User: A phenylalanine lies among charged side chains on the sheet of my target, a SPOR domain-containing protein from Gammaproteobacteria. What suits a minibinder at this site?

Target: MAQTVTAAYESEEAARNAVDELISDGYDQEKVFLDKENIQVKVMVPDSGQREAEEILKRHSPKDVWARPVQ

Starting binder: QVEIIGADLSDPRLVAIIERLIPEARAALARGLDHFELDDPENGVTAAALYEPDQDTPDYHTILMNARVDGVVRQMTIRIPKQ

Co-folded model of the target and the binder:
């Protein structure tokens, strides 16, 4: 079971900083996506990792954070 | 038709995984799936892809793909025409 956790940011710099923290904390770079058009970071995590991913993304002052089950 | 953004298309391993992605993405979208992974062990490539509905247009589905080649991950955007 997996989740896609998404955070929207006000700037590409904030989004990139969030990506950098995820990678430095050991998240698989293959599963971390930067959507430059919407200024969003998306990360695919197991269900047990959803809260930790949300906490990391929230440290970079996102406009919103949400999760959706991967189907 | 298919538009590829952010990929070095001179690398045949990236071309190969992208060519496999297109039919997989169409099949996944037809089933309502928005995430899928690909593995090309002959070329040593793995990839993960995510359908991005917020970038959809009337003419295209937008897929974000991360491909890992020789341990290096590169993100690209693939726009697949709606049929």
């Amino acid at each position: 079971m997996a989740q896609t956790v998404t955070a929207a940011y006000e700037s590409e710099e904030a989004a990139r900083n969030a990506v950098d923290e995820l990678i430095s904390d050991g998240y698989d770079q293959e599963k971390v996506f930067l959507d430059k058009e919407n200024i969003q970071v998306k990360v695919m995590v197991p269900d047990s990792g959803q809260r930790e991913a949300e906490e990391i993304l929230k440290r970079h002052s996102p406009k919103d954070v949400w999760a959706r089950p991967v189907q | 038709q298919v538009e590829i953004i952010g990929a070095d298309l001179s690398d045949p391993r990236l071309v190969a995984i992208i060519e496999r992605l297109i039919p997989e993405a169409r099949a996944a979208l037809a089933r309502g799936l928005d995430h899928f992974e690909l593995d090309d062990p002959e070329n040593g490539v793995t990839a993960a892809a995510l359908y991005e509905p917020d970038q959809d247009t009337p003419d295209y589905h937008t897929i974000l793909m991360n491909a890992r080649v020789d341990g290096v991950v590169r993100q690209m955007t693939i726009r697949i025409p709606k049929q």

Model: The structures and binding effects here are computed estimates, which only experiments could confirm. Binder Leu50, Leu64, Asn66 and Gln75 surround that phenylalanine, target Phe33. Nearby, binder Arg68 forms salt bridges with target Asp28 and Glu30.

User: The first candidate is P53W+Q55L, in a binder loop. Pro53 has no lasting target contact, while Gln55 hydrogen-bonds to target Asp35 and rests against target Glu37. What happens?

Model: It is a better predicted binder and becomes the best design so far. Leu55 keeps the Glu37 contact without the hydrogen bond, and Trp53 finds no steady partner. The benefit may be indirect, as binder His35 and Ala48 gain contacts with target Thr4 and Met44.

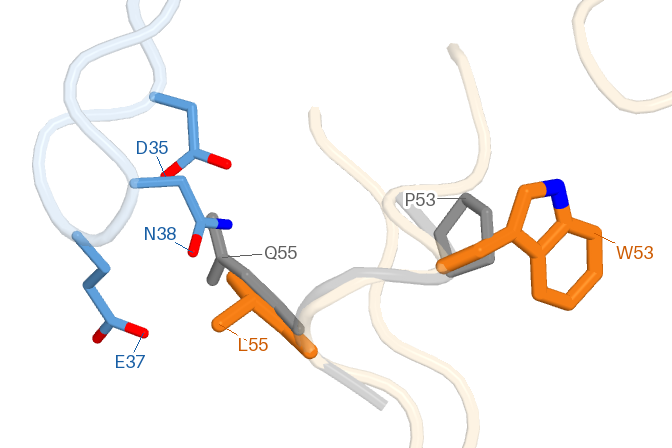
P53W+Q55L near target Asp35, Glu37 and Asn38, with old side chains gray, new ones orange and target residues blue. The close-ups each come from a single predicted structure, whose polar contacts are dashed; only those that persist from model to model count as bonds in the text.

User: What about adding E52D+L55I? Binder Glu52 pairs with target Lys42 but lies near the like-charged Asp35, and Leu55 touches target Glu37.

Model: The predicted effect is positive, so both replacements carry forward. Asp52 and Ile55 keep those neighbors, while binder Asp34 gains hydrogen bonds to target Gln71. A shorter acid may fit better beside Lys42, though neither replacement is tested alone.

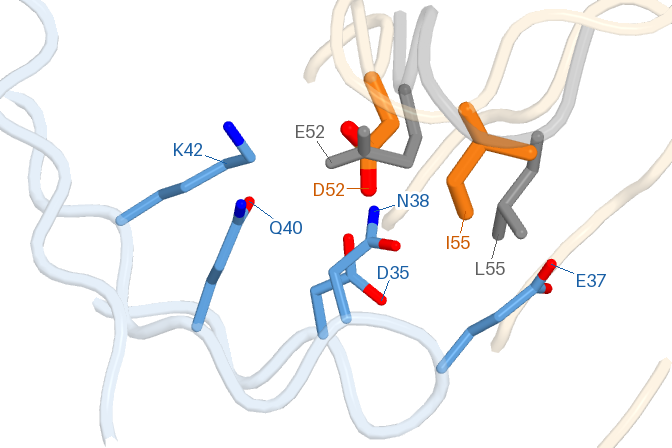
E52D+L55I beside target Asp35, Glu37 and Lys42.

User: E37Q+I55L changes binder Glu37, which forms a salt bridge from strand 2 to target Lys31, and Ile55, which touches target Glu37.

Model: This is predicted to be neutral and is not kept. Gln37 only grazes Lys31, while Leu55 adds contact with target Asp35. The bridge may be dispensable, or the changes may cancel.

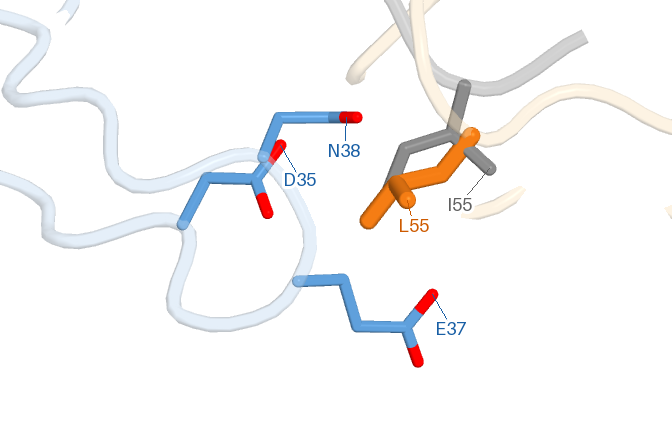
I55L with target Asp35, Glu37 and Asn38.

User: And E37Q+D39E? It alters the same bridge, plus binder Asp39, which has no steady target partner.

Model: Predicted binding is about the same, so the best design so far stands. Glu39 stays out of contact and the bridge disappears again, suggesting that it contributes little.

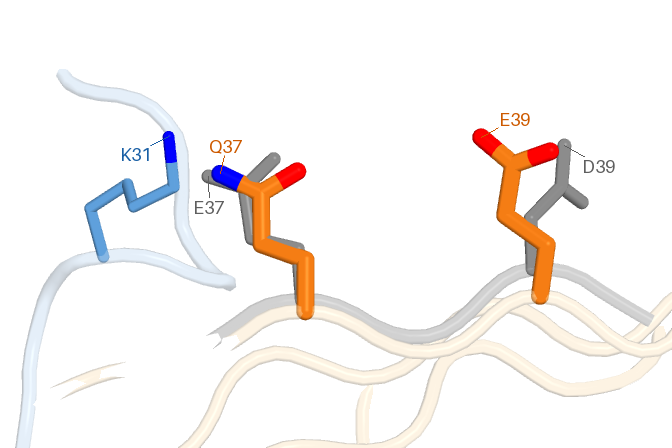
E37Q+D39E with target Lys31.

User: Consider D34K+A48G+I55T+L64H. Binder Asp34 bonds to target Gln71, Ala48 lies against Glu30 and Lys31, Ile55 meets target Glu37, and Leu64 covers Phe33.

Model: It is a much poorer predicted binder. Lys34, Gly48 and Thr55 make only glancing contacts, while His64 reaches target Phe33 and Asp35. Glycine may loosen strand 3, and histidine brings polarity beside the ring, but their effects cannot be separated from the others.

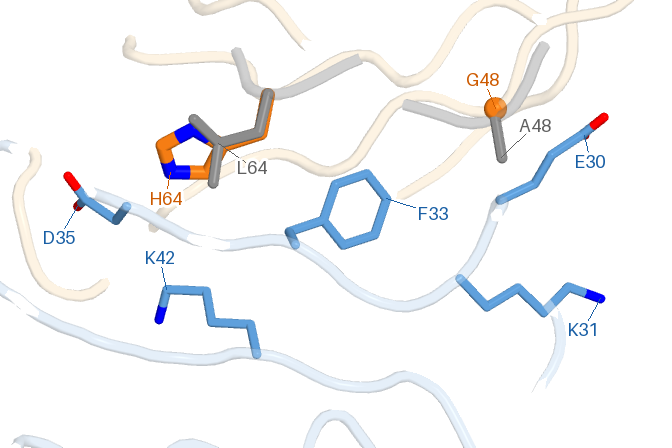
A48G+L64H among target Glu30, Lys31, Phe33 and Asp35.

User: How does A27D+H35F+L64P+V72E fare? Binder His35 touches target Met44 and Val70, Leu64 touches Phe33, and Ala27 and Val72 lack steady contacts.

Model: By the model, it is far less likely to bind. Phe35 and Pro64 retain those contacts, and Phe35 adds target Lys31. Proline lacks a backbone amide hydrogen, so it may disrupt strand 4, although any of the four could contribute.

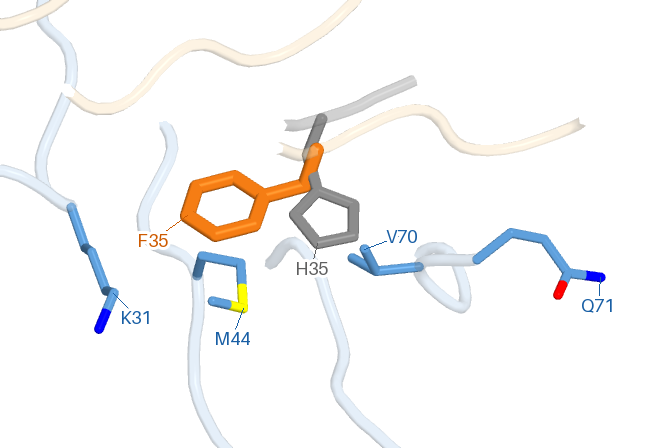
H35F near target Lys31, Met44 and Val70.

User: E37Q+P58D changes the partner of target Lys31 along with binder Pro58, a loop residue off the interface.

Model: The predicted effect is strongly negative. Gln37 loses its bridge, and Asp58 makes no steady contact. Since both earlier E37Q candidates were neutral, suspicion falls on P58D, perhaps through loop shape. The contacts do not explain it.

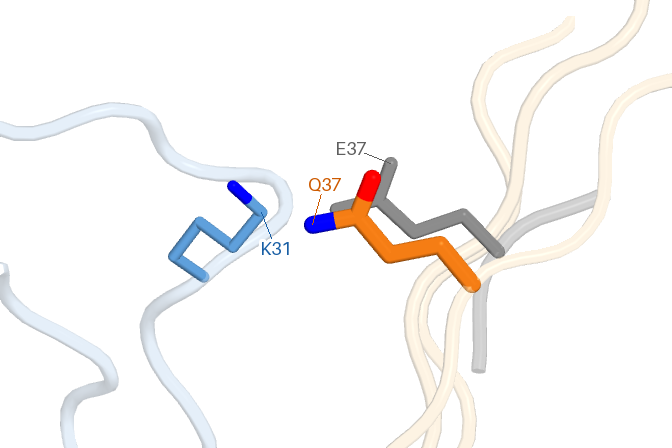
E37Q beside target Lys31.

User: What of D34M+E37R, at the binder acids that engage target Gln71 and Lys31?

Model: The pair is predicted to be highly deleterious. Met34 shifts to target Val70, and Arg37 pairs with target Glu30, which loses its hydrogen bond to binder Thr46. The new salt bridge apparently cannot repay the lost interactions.

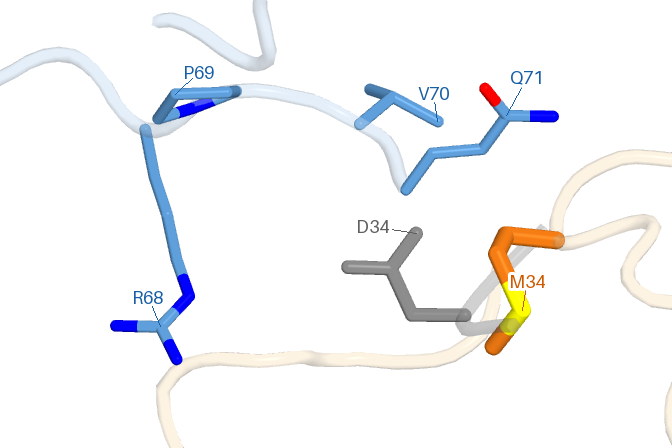
D34M near target Pro69, Val70 and Gln71.

User: In L64Y+R79Y, binder Leu64 starts against target Phe33, and Arg79, on strand 5, pairs with target Glu37.

Model: This candidate is a far poorer predicted binder. Tyr64 keeps Phe33, reaches target Lys42 and hydrogen-bonds to Asp35, but Tyr79 hardly meets Glu37. Binder Asp54 also loses target Asn38 and Gln40. Crowding or the missing charge could be responsible.

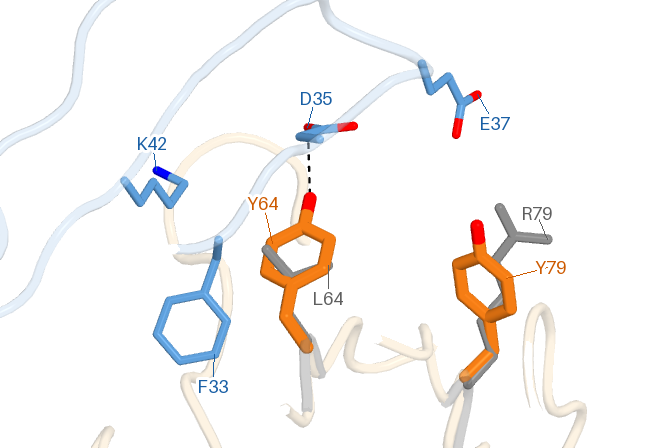
L64Y+R79Y with target Phe33, Asp35, Glu37 and Lys42.

User: Take A48L+W53P+L64H+N66R. Binder Ala48 touches target Glu30 and Lys31, Trp53 now rests on target Arg68, and Leu64 on Phe33. Asn66 hydrogen-bonds to the target backbone at Gln29, Glu30 and Val32.

Model: The model makes binding much less likely. Arg66 loses the Glu30 backbone bond, Leu48 trades Glu30 for target Met44, His64 adds Asp35 and Lys42, and Pro53 keeps its contact. Larger side chains may disturb the close fit between the sheets.

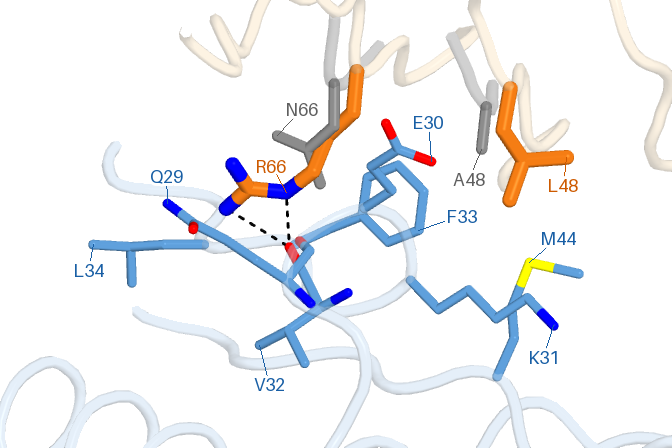
A48L+N66R along target Gln29 through Leu34, with Met44.

User: And A47V+L50A+R68S+R79L? Binder Ala47 grazes target Glu30, and Leu50 touches Phe33 and Lys42. Binder Arg68 pairs with target Asp28 and Glu30, and Arg79 with target Glu37.

Model: Together they have a large negative predicted effect. Val47 gains a backbone bond to Glu30, but Ala50 no longer reaches Lys42, and both arginines' salt bridges vanish. Reduced packing and charge pairing are plausible causes.

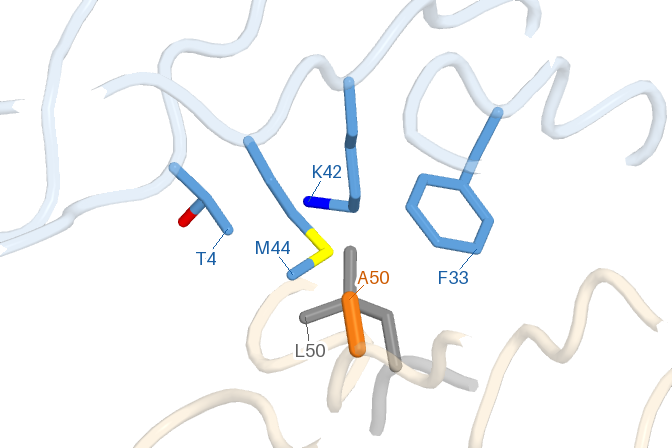
L50A near target Phe33, Lys42 and Met44.

User: What does D54E+M65T do? Binder Asp54 has a backbone hydrogen bond with target Asn38, touches Gln40 and pairs with Lys42. Met65 just brushes target Phe33.

Model: It is predicted to be strongly deleterious. Glu54 keeps Lys42 but exchanges Asn38 and Gln40 for target Trp66, while Thr65 remains marginal. The longer acid may pull the loop out of position.

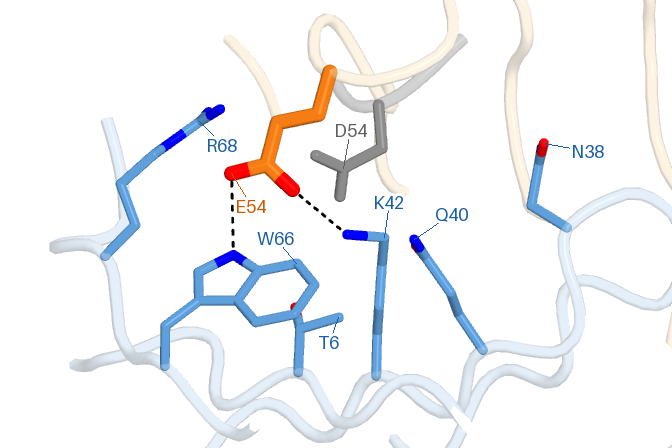
D54E among target Asn38, Gln40, Lys42 and Trp66.

User: A47S+L64F replaces binder Ala47, in faint contact with target Glu30, and Leu64, against Phe33.

Model: The result is a much poorer predicted binder. Ser47 has no steady contact, Phe64 extends to target Asp35 and Lys42, and binder Asp52 loses its bridge to that lysine. The ring may intrude on this charged cluster.

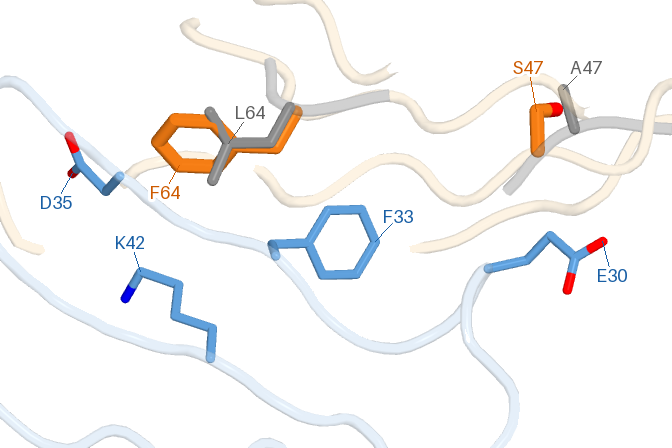
A47S+L64F with target Glu30, Phe33, Asp35 and Lys42.

User: How about D52E+R68Y? Binder Asp52 pairs with target Lys42, and binder Arg68 with Asp28 and Glu30.

Model: It is far less likely to bind, by the model. Glu52 keeps its bridge, but Tyr68 loses both acids and only skims target Gln29. Earlier designs accommodated Glu52, so losing the arginine seems the likelier cause.

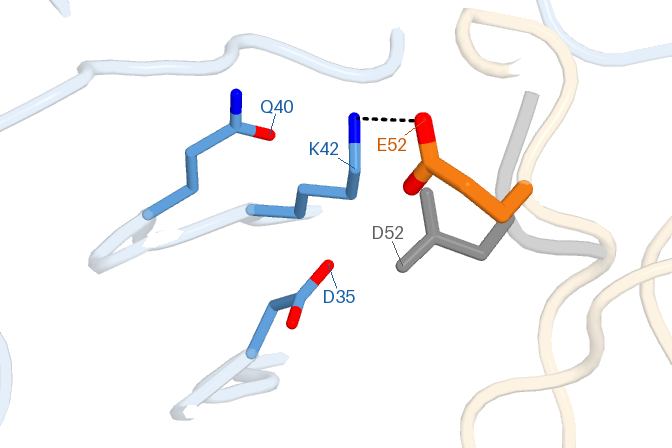
D52E beside target Asp35, Gln40 and Lys42.

User: In D11N+D39E+I55L+M65T, binder Asp11 and Asp39 lack steady contacts, Ile55 touches target Glu37, and Met65 grazes Phe33.

Model: This set is predicted to be beneficial and becomes the best design so far. Leu55 adds target Asp35, and binder Asp52 settles against Lys42, while the other three replacements gain no contacts. I55L and D39E each appeared in neutral candidates, so the source of the gain is unclear. Tolerance of Thr65 here does point to D54E as the earlier problem.

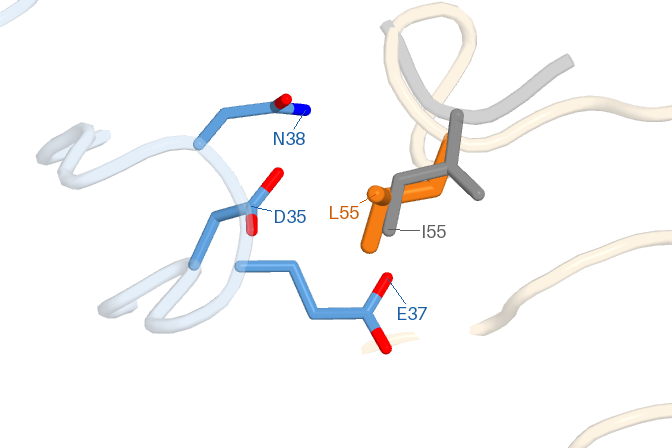
I55L near target Asp35, Glu37 and Asn38.

User: From there, what about E37Y+Q75F? Binder Glu37 pairs with target Lys31. Gln75, on strand 5, touches target Phe33 and Leu34 and hydrogen-bonds to the latter's backbone.

Model: The predicted effect is sharply negative. Tyr37 exchanges the bridge for a hydrogen bond. Phe75 reaches target Val19 and makes a backbone bond with Lys36, but loses the bond to Leu34, possibly leaving a covered polar group unpaired.

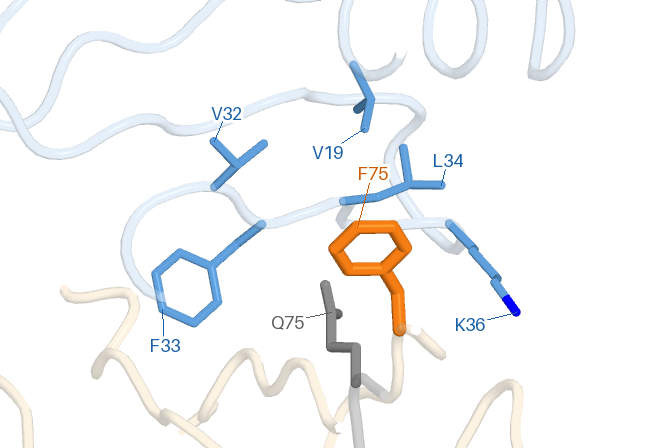
Q75F among target Val19, Phe33, Leu34 and Lys36.

User: Which design is best overall?

Model: The one carrying D11N+D39E+E52D+P53W+Q55L+M65T. It is a far better predicted binder than the start, with a confidently modelled interface.

Final binder: QVEIIGADLSNPRLVAIIERLIPEARAALARGLDHFELEDPENGVTAAALYDWDLDTPDYHTILTNARVDGVVRQMTIRIPKQ

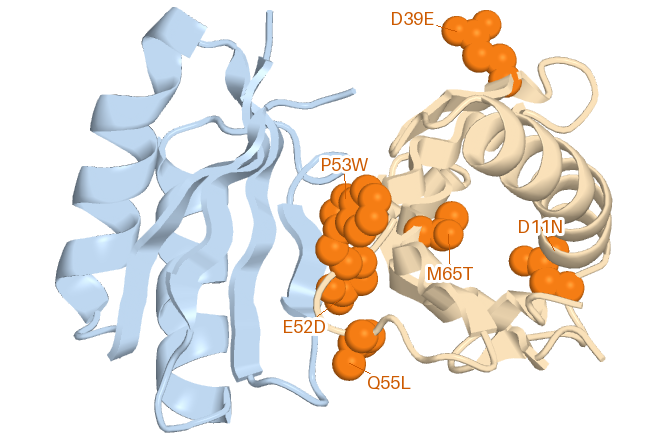
The final complex, with the target pale blue, the binder pale orange and changed side chains as orange spheres.

User: So what does this target want?

Model: The predictions favor leucines at binder positions 50 and 64 against target Phe33, a small Ala48, and the amides Asn66 and Gln75 bonding to the target backbone. Around them, they favor binder Arg68 facing target Asp28 and Glu30, and short acids at 52 and 54 beside target Lys42. At the edges, binder Asp34 and His35 engage target Gln71, Trp53 covers target Arg68, and Leu55 lies against target Asp35 and Glu37.

Because replacements came in groups, individual preferences remain inferences. The predictions argue against rings or proline at binder position 64, lengthening Asp54, removing binder Arg68 or Pro58, and trading hydrogen bonds to the target backbone for bulk.